# Tuning a minibinder against a UPF0179 protein

The surface this binder covered belonged to UPF0179 protein Q4P10_01770 from Methanomassiliicoccales. It combined strands bearing aromatic side chains, a long loop running through a short helix, and a scattering of charged groups. The binder was a helical miniprotein of 69 residues.

Target sequence: MVLITLVGKEQAQIGNRFYYIGPLTECRDCRLKGVCFNLEPGHKYEIVKLRDTEHDCELISEKVRVVEVAKVPTKALIPKKYAIEGSVITYDDIDCGRLGCKNYEYCHPIGLKKGAKKTVVNNIGKIDCPEFDNLVLVELD

Starting binder: HRRLIMEAFRAFYKEKDIDKLIEYMRKAGMSKKDAEEVAENLFEKAEENPMEGYQLFFHIMKRHIEQNQ

Modelled complex:
């Protein structure tokens, strides 16, 4: 099945990735919401094909373009003891307040909520973390 | 706080001005060290993946606000 959505025209490039956050209340009356809101919130997508259709988006004051996307796994840091490929975990984000950390995105993945059930599809390995020595980078689905 | 966050985003997204981004994030209560590190990380990420960079900006700012409540 082919998934489509709208992205800003300048960002409509094959290979670009983004997280779908979910419906925005500002857009609930927008005529394009059926295309913009057709993805799963909290999941990451990659642009795999561009289509010719463009629209104006009032929220961002820019042109948007229809693109075809594929779901991709989300990278996240989790404790090593839970990083078993094929297992289902209950996600809990890392208790760290370092806003400027190079690994911030993986400790606090966009759109991933505490308590979400996720499958570990790949164990990438240990990373350098100044605060914790028990974390590994995984891909979640 | 919403106006400061949007001005910071404009500096980051439209103007590509790291010094203004840092200034607005500091006005929003972020320490000098955090603002400098966050701004550097944001520009580096946006160069690789612009959409992820923009989403990361709002994600970090949301956590900053939550930490100061």
């Amino acid at each position: 099945m082919v998934l489509i959505t709208l992205v800003g025209k300048e960002q409509a490039q094959i290979g670009n990735r983004f997280y779908y956050i979910g419906p925005l209340t500002e857009c609930r009356d927008c005529r394009l919401k059926g295309v913009c809101f057709n993805l799963e919130p909290g999941h990451k997508y990659e642009i795999v094909k561009l289509r010719d259709t463009e629209h104006d988006c009032e929220l961002i004051s820019e042109k948007v373009r229809v693109v075809e996307v594929a779901k991709v796994p989300t990278k996240a840091l989790i404790p090593k003891k839970y990083a078993i490929e094929g297992s289902v975990i209950t996600y809990d984000d890392i208790d760290c307040g370092r806003l400027g950390c190079k690994n911030y995105e993986y400790c606090h993945p966009i759109g991933l909520k505490k308590g979400a059930k996720k499958t570990v599809v790949n164990n990438i390995g240990k990373i350098d973390c100044p605060e914790f020595d028990n974390l590994v980078l995984v891909e979640l689905d | 706080h919403r106006r400061l966050i949007m001005e910071a985003f404009r500096a980051f997204y439209k103007e590509k001005d790291i010094d203004k981004l840092i200034e607005y994030m500091r006005k929003a209560g972020m320490s000098k060290k955090d603002a400098e590190e966050v701004a550097e990380n944001l520009f580096e990420k946006a160069e690789e993946n612009p959409m992820e960079g923009y989403q990361l900006f709002f994600h970090i700012m949301k956590r900053h606000i939550e930490q100061n409540q």

All structures and binding effects described here were predicted by computation and should not be taken as experimental results.

At the start, the binder's fourth helix lay across the target's Phe18, Tyr19, Tyr104 and His108, while its third helix followed the target from Leu99 to Glu105. Each trial mutated the best design so far and was compared with it.

## 1. Tyr24Leu, Glu48Ile and His64Ala

With Tyr24Leu, Glu48Ile and His64Ala, predicted affinity stayed level. Binder positions 24 and 48 had no lasting target contact before or after. In the fourth helix, His64 had rested against the target's Leu99, which the smaller alanine only grazed. The binder's Gln67 now met that leucine, perhaps compensating. The mutations were not kept.

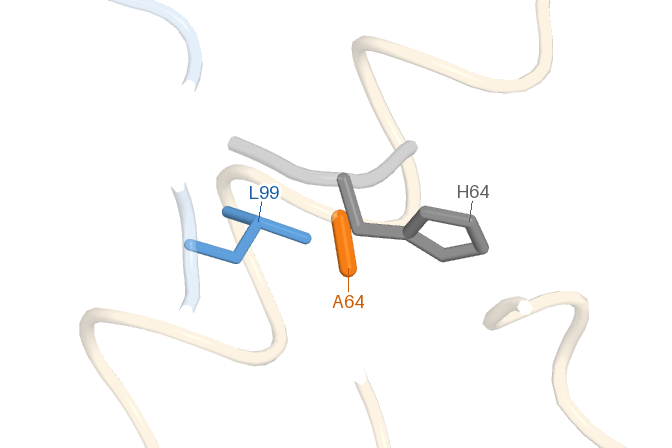
His64Ala beside the target's Leu99, with the old side chain gray, the new one orange and target residues blue. Throughout, dashed lines are the polar contacts of just the one model drawn; only those that persist from model to model count as bonds in the text.

## 2. Glu37Tyr

The computed verdict on Glu37Tyr was weaker binding. Glu37, in the third helix, had lain against the target's Gly100. A bulky ring may fit poorly so near the target's backbone, but the variant's placement was too uncertain to tell.

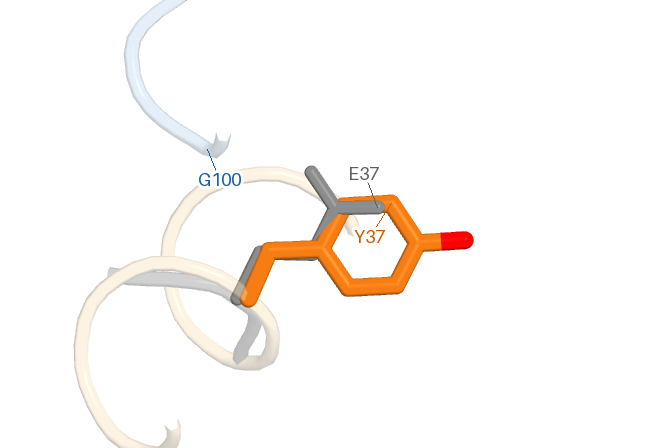
Glu37Tyr with the target's Gly100.

## 3. Asp34Glu

Asp34Glu was predicted to stabilize binding. In the third helix, Asp34 had hardly reached the target's Leu99, whereas glutamate settled against it. The extra methylene probably supplied reach and nonpolar surface while preserving the charge. This became the best design so far.

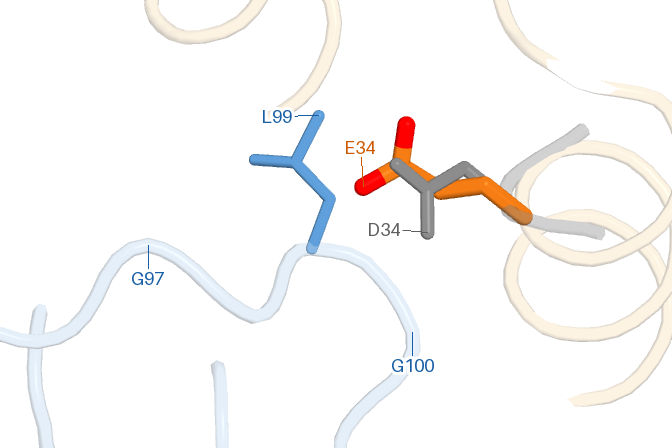
Asp34Glu with the target's Gly97, Leu99 and Gly100.

## 4. Tyr13Asp, Glu34Tyr and Val38Thr

Combining Tyr13Asp, Glu34Tyr and Val38Thr impaired modelled binding. Binder position 13 lost its faint contacts with the target's Glu10, Gln11 and Glu62, an acidic neighborhood likely to repel aspartate. Tyr34 still touched the target's Leu99, and Thr38 traded valine's packing there for a backbone hydrogen bond. The fourth helix also lost packing against the target's Tyr104 and His108. No single mutation could be blamed.

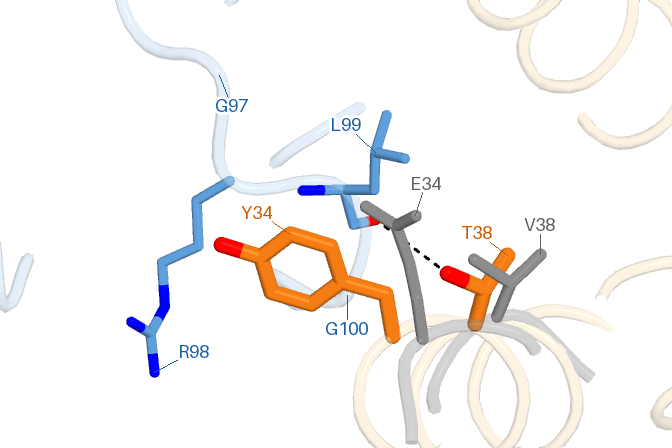
Glu34Tyr and Val38Thr with the target's Gly97 through Gly100.

## 5. Glu34Lys, Val38Asp and Gln55Met

For Glu34Lys, Val38Asp and Gln55Met together, expected affinity fell. Binder positions 34 and 38 both let go of the target's Leu99. In the fourth helix, Gln55 had touched the target's Phe18 and Tyr19 and hydrogen-bonded to the latter's backbone. Methionine met Tyr20 and Ile21 instead, and the whole binder shifted. Disturbing two patches at once probably unsettled it.

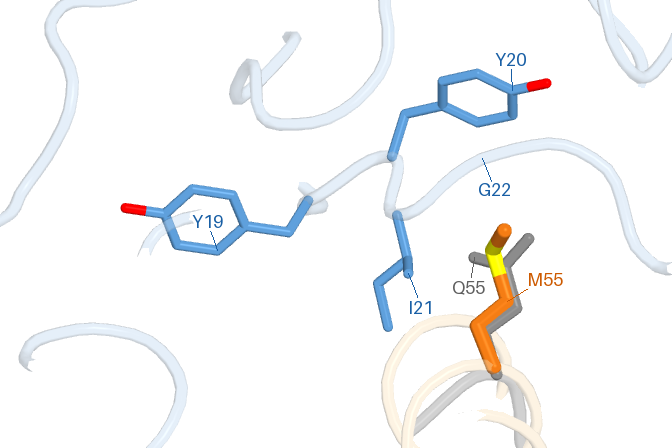
Gln55Met with the target's Tyr19 through Gly22, the old binder overlaid on the new pose.

## 6. Lys20Ala

The prediction for Lys20Ala was steady binding. Neither side chain at this second-helix position engaged the target. Contacts changed elsewhere, including a new salt bridge from the binder's Arg10 to the target's Glu62, without net benefit. The best design so far retained Lys20.

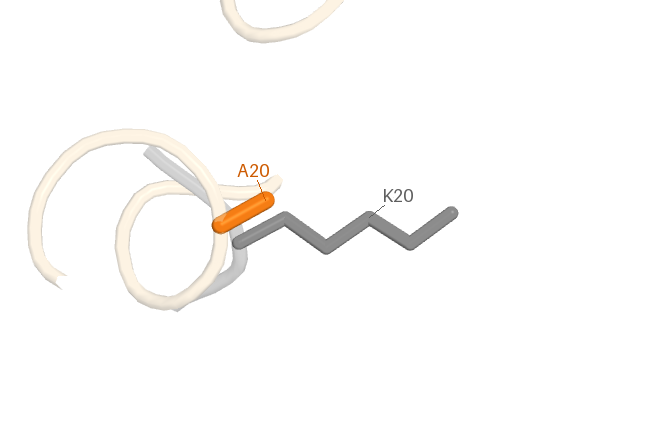
Lys20Ala, with no target residue near enough to draw.

## 7. Glu37Asp, Glu44Asp and Leu56Met

Glu37Asp, Glu44Asp and Leu56Met were together computed to be neutral for binding. Each conservative replacement preserved its contact: Asp37 lay against the target's Gly100, Asp44 formed a salt bridge with its Lys102, and Met56 met its Tyr104. The binder's His59 lost a hydrogen bond to the target's His108 backbone. The set was not carried forward.

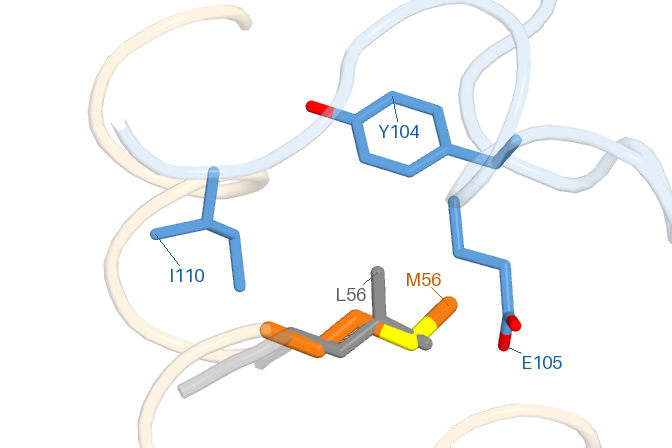
Leu56Met with the target's Tyr104, Glu105 and Ile110.

## 8. Tyr54His

With Tyr54His, predicted binding was essentially unchanged. The fourth-helix tyrosine had leaned on the target's Gln11, which the smaller ring only brushed, while the binder's Asn49 gained contact with the target's Asn16. The tyrosine contact seemed dispensable, but Tyr54 stayed.

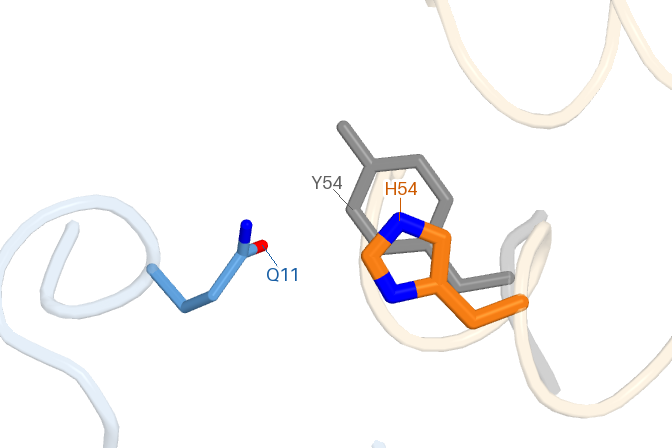
Tyr54His beside the target's Gln11.

## 9. Gln67Tyr

Gln67Tyr lowered modelled affinity. Near the end of the fourth helix, Gln67 had hydrogen-bonded to the target's Gly97 backbone and touched its Leu99. Tyrosine maintained neither interaction, and the binder's Arg63 lost its salt bridge to the target's Asp93. A slender, flexible side chain may suit this loop better than a ring.

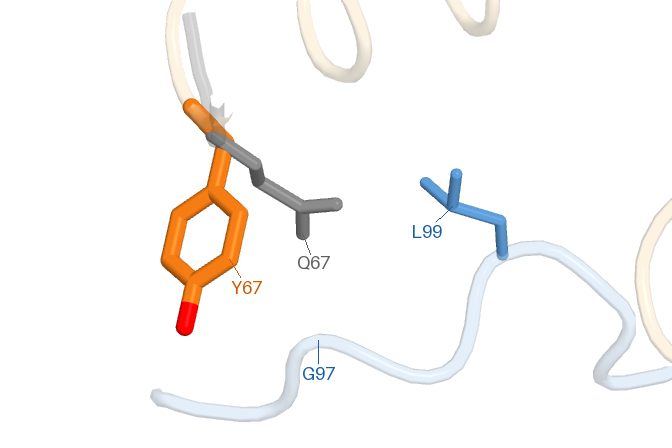
Gln67Tyr with the target's Gly97 and Leu99.

## 10. Asn41Ser

For Asn41Ser, the predicted verdict was worse binding. From the third helix, Asn41 had hydrogen-bonded to the target's Gly100 backbone and to its Lys102. Serine scarcely contacted either. Although also polar, it was probably too short to stand in for the amide.

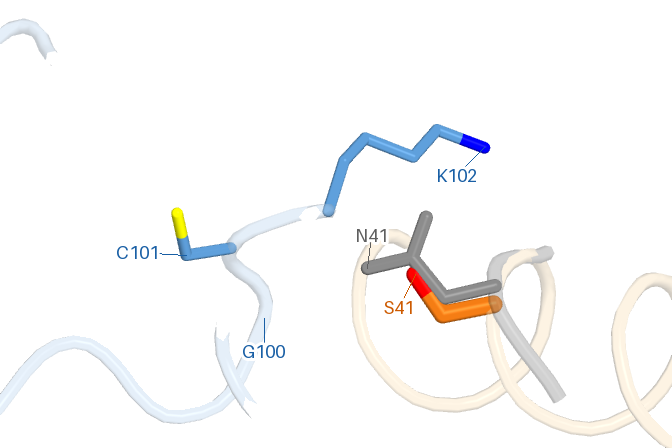
Asn41Ser with the target's Gly100, Cys101 and Lys102.

## 11. His1Asn, Arg10Lys and Lys20Ala

His1Asn, Arg10Lys and Lys20Ala were together predicted to stabilize binding greatly. Binder positions 1 and 20 remained free of the target. In the first helix, Arg10 had held no persistent contact, but lysine formed salt bridges with the target's Glu10 and Glu62. The binder's Arg2 also reached the target's Ile21, and its Glu34 gained a hydrogen bond to the target's Leu99 backbone.

Lys20Ala alone had been neutral, and the new charge pairing made Lys10 the likeliest contributor, though it was never tested alone. All three mutations entered the best design so far.

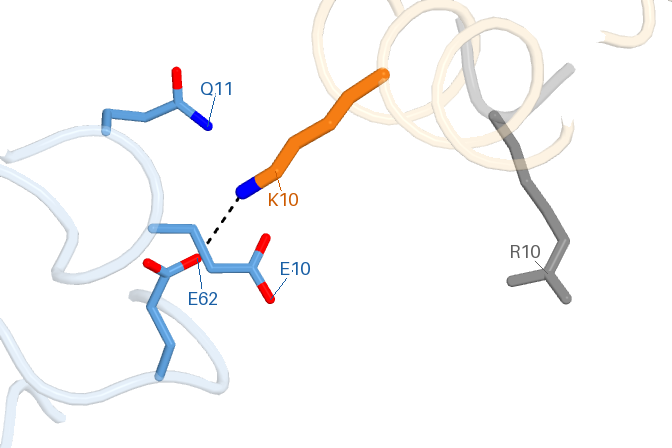
Arg10Lys with the target's Glu10, Gln11 and Glu62, the old binder overlaid on the new pose.

## 12. Asn41Tyr

Asn41Tyr severely impaired computed binding. Tyrosine lay against the target's Lys102 and Tyr104 and hydrogen-bonded to its Glu105 backbone, but gave up asparagine's bonds to Gly100 and Lys102. The salt bridge from the binder's Glu44 to the target's Lys102 also vanished. The new contacts apparently could not replace this closely fitted polar network.

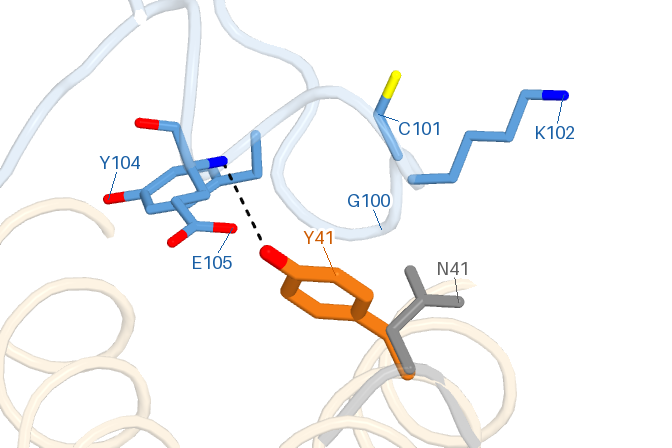
Asn41Tyr with the target's Gly100, Lys102, Tyr104 and Glu105.

## 13. Asn41Thr, Tyr54Gln and His64Tyr

With Asn41Thr, Tyr54Gln and His64Tyr, predicted affinity dropped. Thr41 kept the hydrogen bond to the target's Gly100 but missed its Lys102. Gln54 replaced packing with a hydrogen bond at the target's Gln11, and Tyr64 maintained contact with its Leu99. The other results at position 41 made threonine a plausible cause, without proving it.

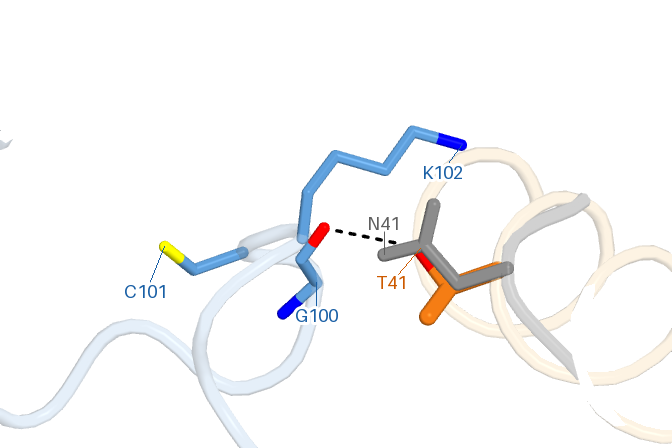
Asn41Thr with the target's Gly100, Cys101 and Lys102.

## 14. Gln55Ser

The modelled verdict on Gln55Ser was poorer binding. Serine still touched the target's Tyr19, but lost glutamine's contact with Phe18 and its hydrogen bond to the Tyr19 backbone. The side chain likely lacked the length to do both jobs.

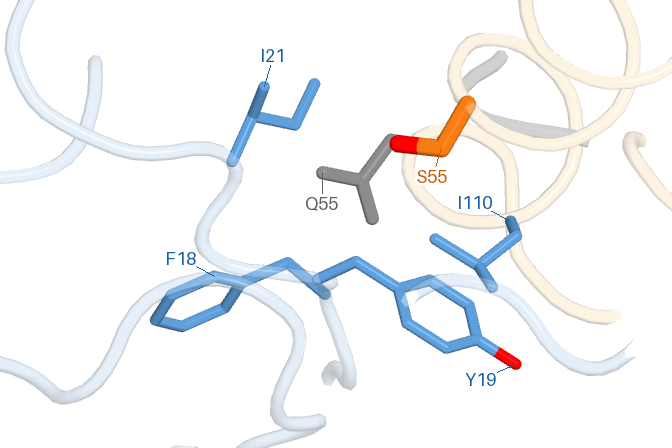
Gln55Ser with the target's Phe18, Tyr19, Ile21 and Ile110.

## 15. Lys45Asn, Glu52Leu and Gln67Phe

Lys45Asn, Glu52Leu and Gln67Phe were predicted to be strongly destabilizing for binding as a set. Asn45 lost lysine's salt bridge to the target's Glu105. Leu52 touched the target's Tyr19 and Glu105, but forfeited a salt bridge to its Lys44 and a backbone hydrogen bond with its Arg17. Phe67 lost glutamine's light contacts around the target's Gly97. Removing Glu52's charge from beside the target's Glu105 might have helped, but the lost polar interactions seemed to matter more.

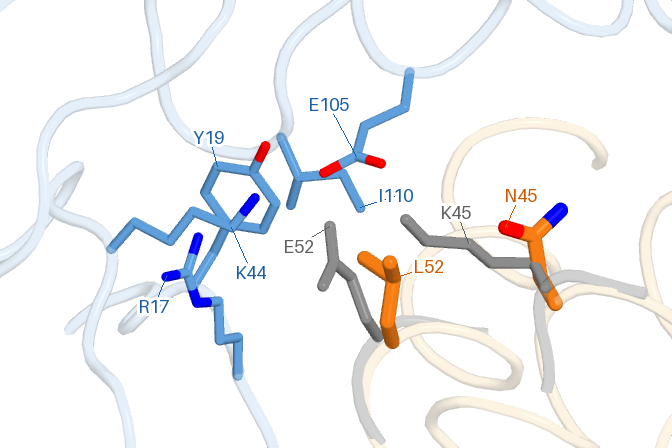
Glu52Leu and Lys45Asn with the target's Arg17, Tyr19, Lys44 and Glu105.

## 16. Gln55Met

Gln55Met on its own impaired expected binding. Methionine left the target's Phe18 and Tyr19 for its Ile110. Though similar to glutamine in length, it had no amide to bond with the Tyr19 backbone. Alongside the serine result, this suggested that position 55 needed both reach and polarity.

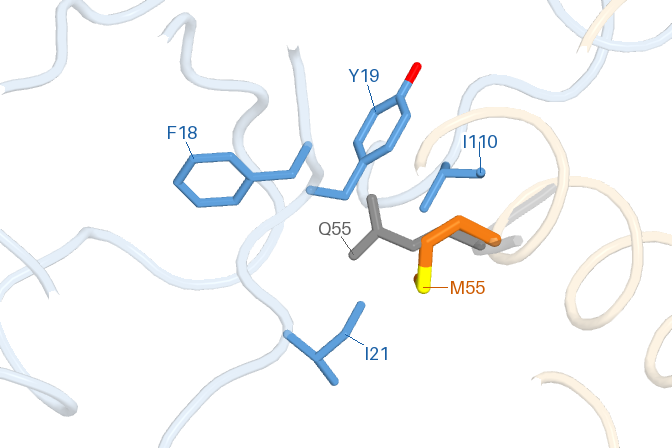
Gln55Met with the target's Phe18, Tyr19, Ile21 and Ile110.

## 17. Glu40Ile, Lys45His and Arg63Asp

For Glu40Ile, Lys45His and Arg63Asp together, computed affinity declined. Binder position 40 stayed clear of the target, while His45 replaced the salt bridge to the target's Glu105 with a hydrogen bond. Arg63 had paired with the target's Asp93, bonded to its Cys96 backbone and lain against Leu99, Tyr104 and His108. Aspartate managed only Leu99 contact and a hydrogen bond to Tyr104. This shortening and charge reversal looked costly, although it was not isolated.

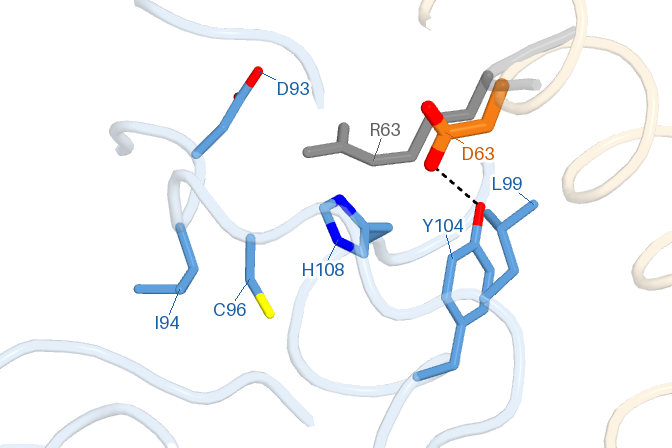
Arg63Asp with the target's Asp93, Cys96, Leu99, Tyr104 and His108.

## 18. Lys10Gln, Leu56Ile and His59Asn

The prediction for Lys10Gln, Leu56Ile and His59Asn was weaker binding. Uncharged Gln10 lost the salt bridges to the target's Glu10 and Glu62. Ile56 kept contact with the target's Glu105 but not its Tyr104. Asn59 still hydrogen-bonded to that tyrosine and touched the target's Ile110, but lost histidine's packing against Tyr104 and His108 and its bond to the His108 backbone. Any of these losses could have contributed.

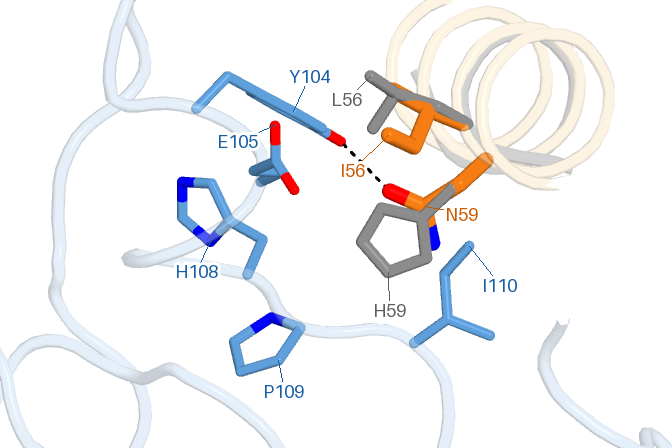
His59Asn and Leu56Ile with the target's Tyr104, Glu105, His108 and Ile110.

## What this target wants from a binder

The best design overall came from trial 11 and carried His1Asn, Arg10Lys, Lys20Ala and Asp34Glu. It was predicted to bind far better than the starting design, with a confidently modelled interface.

Final binder: NRRLIMEAFKAFYKEKDIDALIEYMRKAGMSKKEAEEVAENLFEKAEENPMEGYQLFFHIMKRHIEQNQ

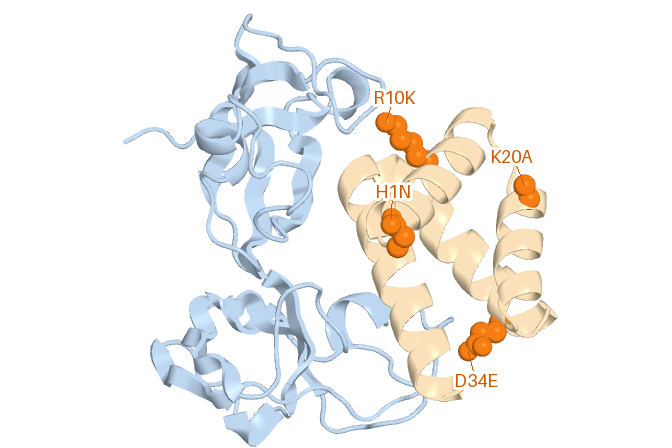
The final complex, with the target pale blue, the binder pale orange and side chains that differ from the start as orange spheres.

The predictions favored amides that reached the target's backbone: binder Asn41 at Gly100 and Lys102, and binder Gln55 at Phe18 and Tyr19. Every variant that replaced either fared worse.

They also favored complementary charges, though this evidence came from combined mutations. The binder's Lys10 faced the target's Glu10 and Glu62, its Lys45 faced Glu105, its Glu52 faced Lys44, and its Arg63 faced Asp93. Opposite the target's Lys102, either acidic residue seemed acceptable at binder position 44.

For packing, the models preferred glutamate over aspartate at binder position 34, joining Val38 and Ile60 around the target's Leu99. The binder's Leu56 and His59 covered the target's Tyr104, while binder positions 20, 54 and probably 64 had more freedom.

The predictions argued against tyrosine at binder positions 37, 41 and 67, against shortening the key amides, and against giving up hydrogen bonds or salt bridges for extra hydrophobic bulk.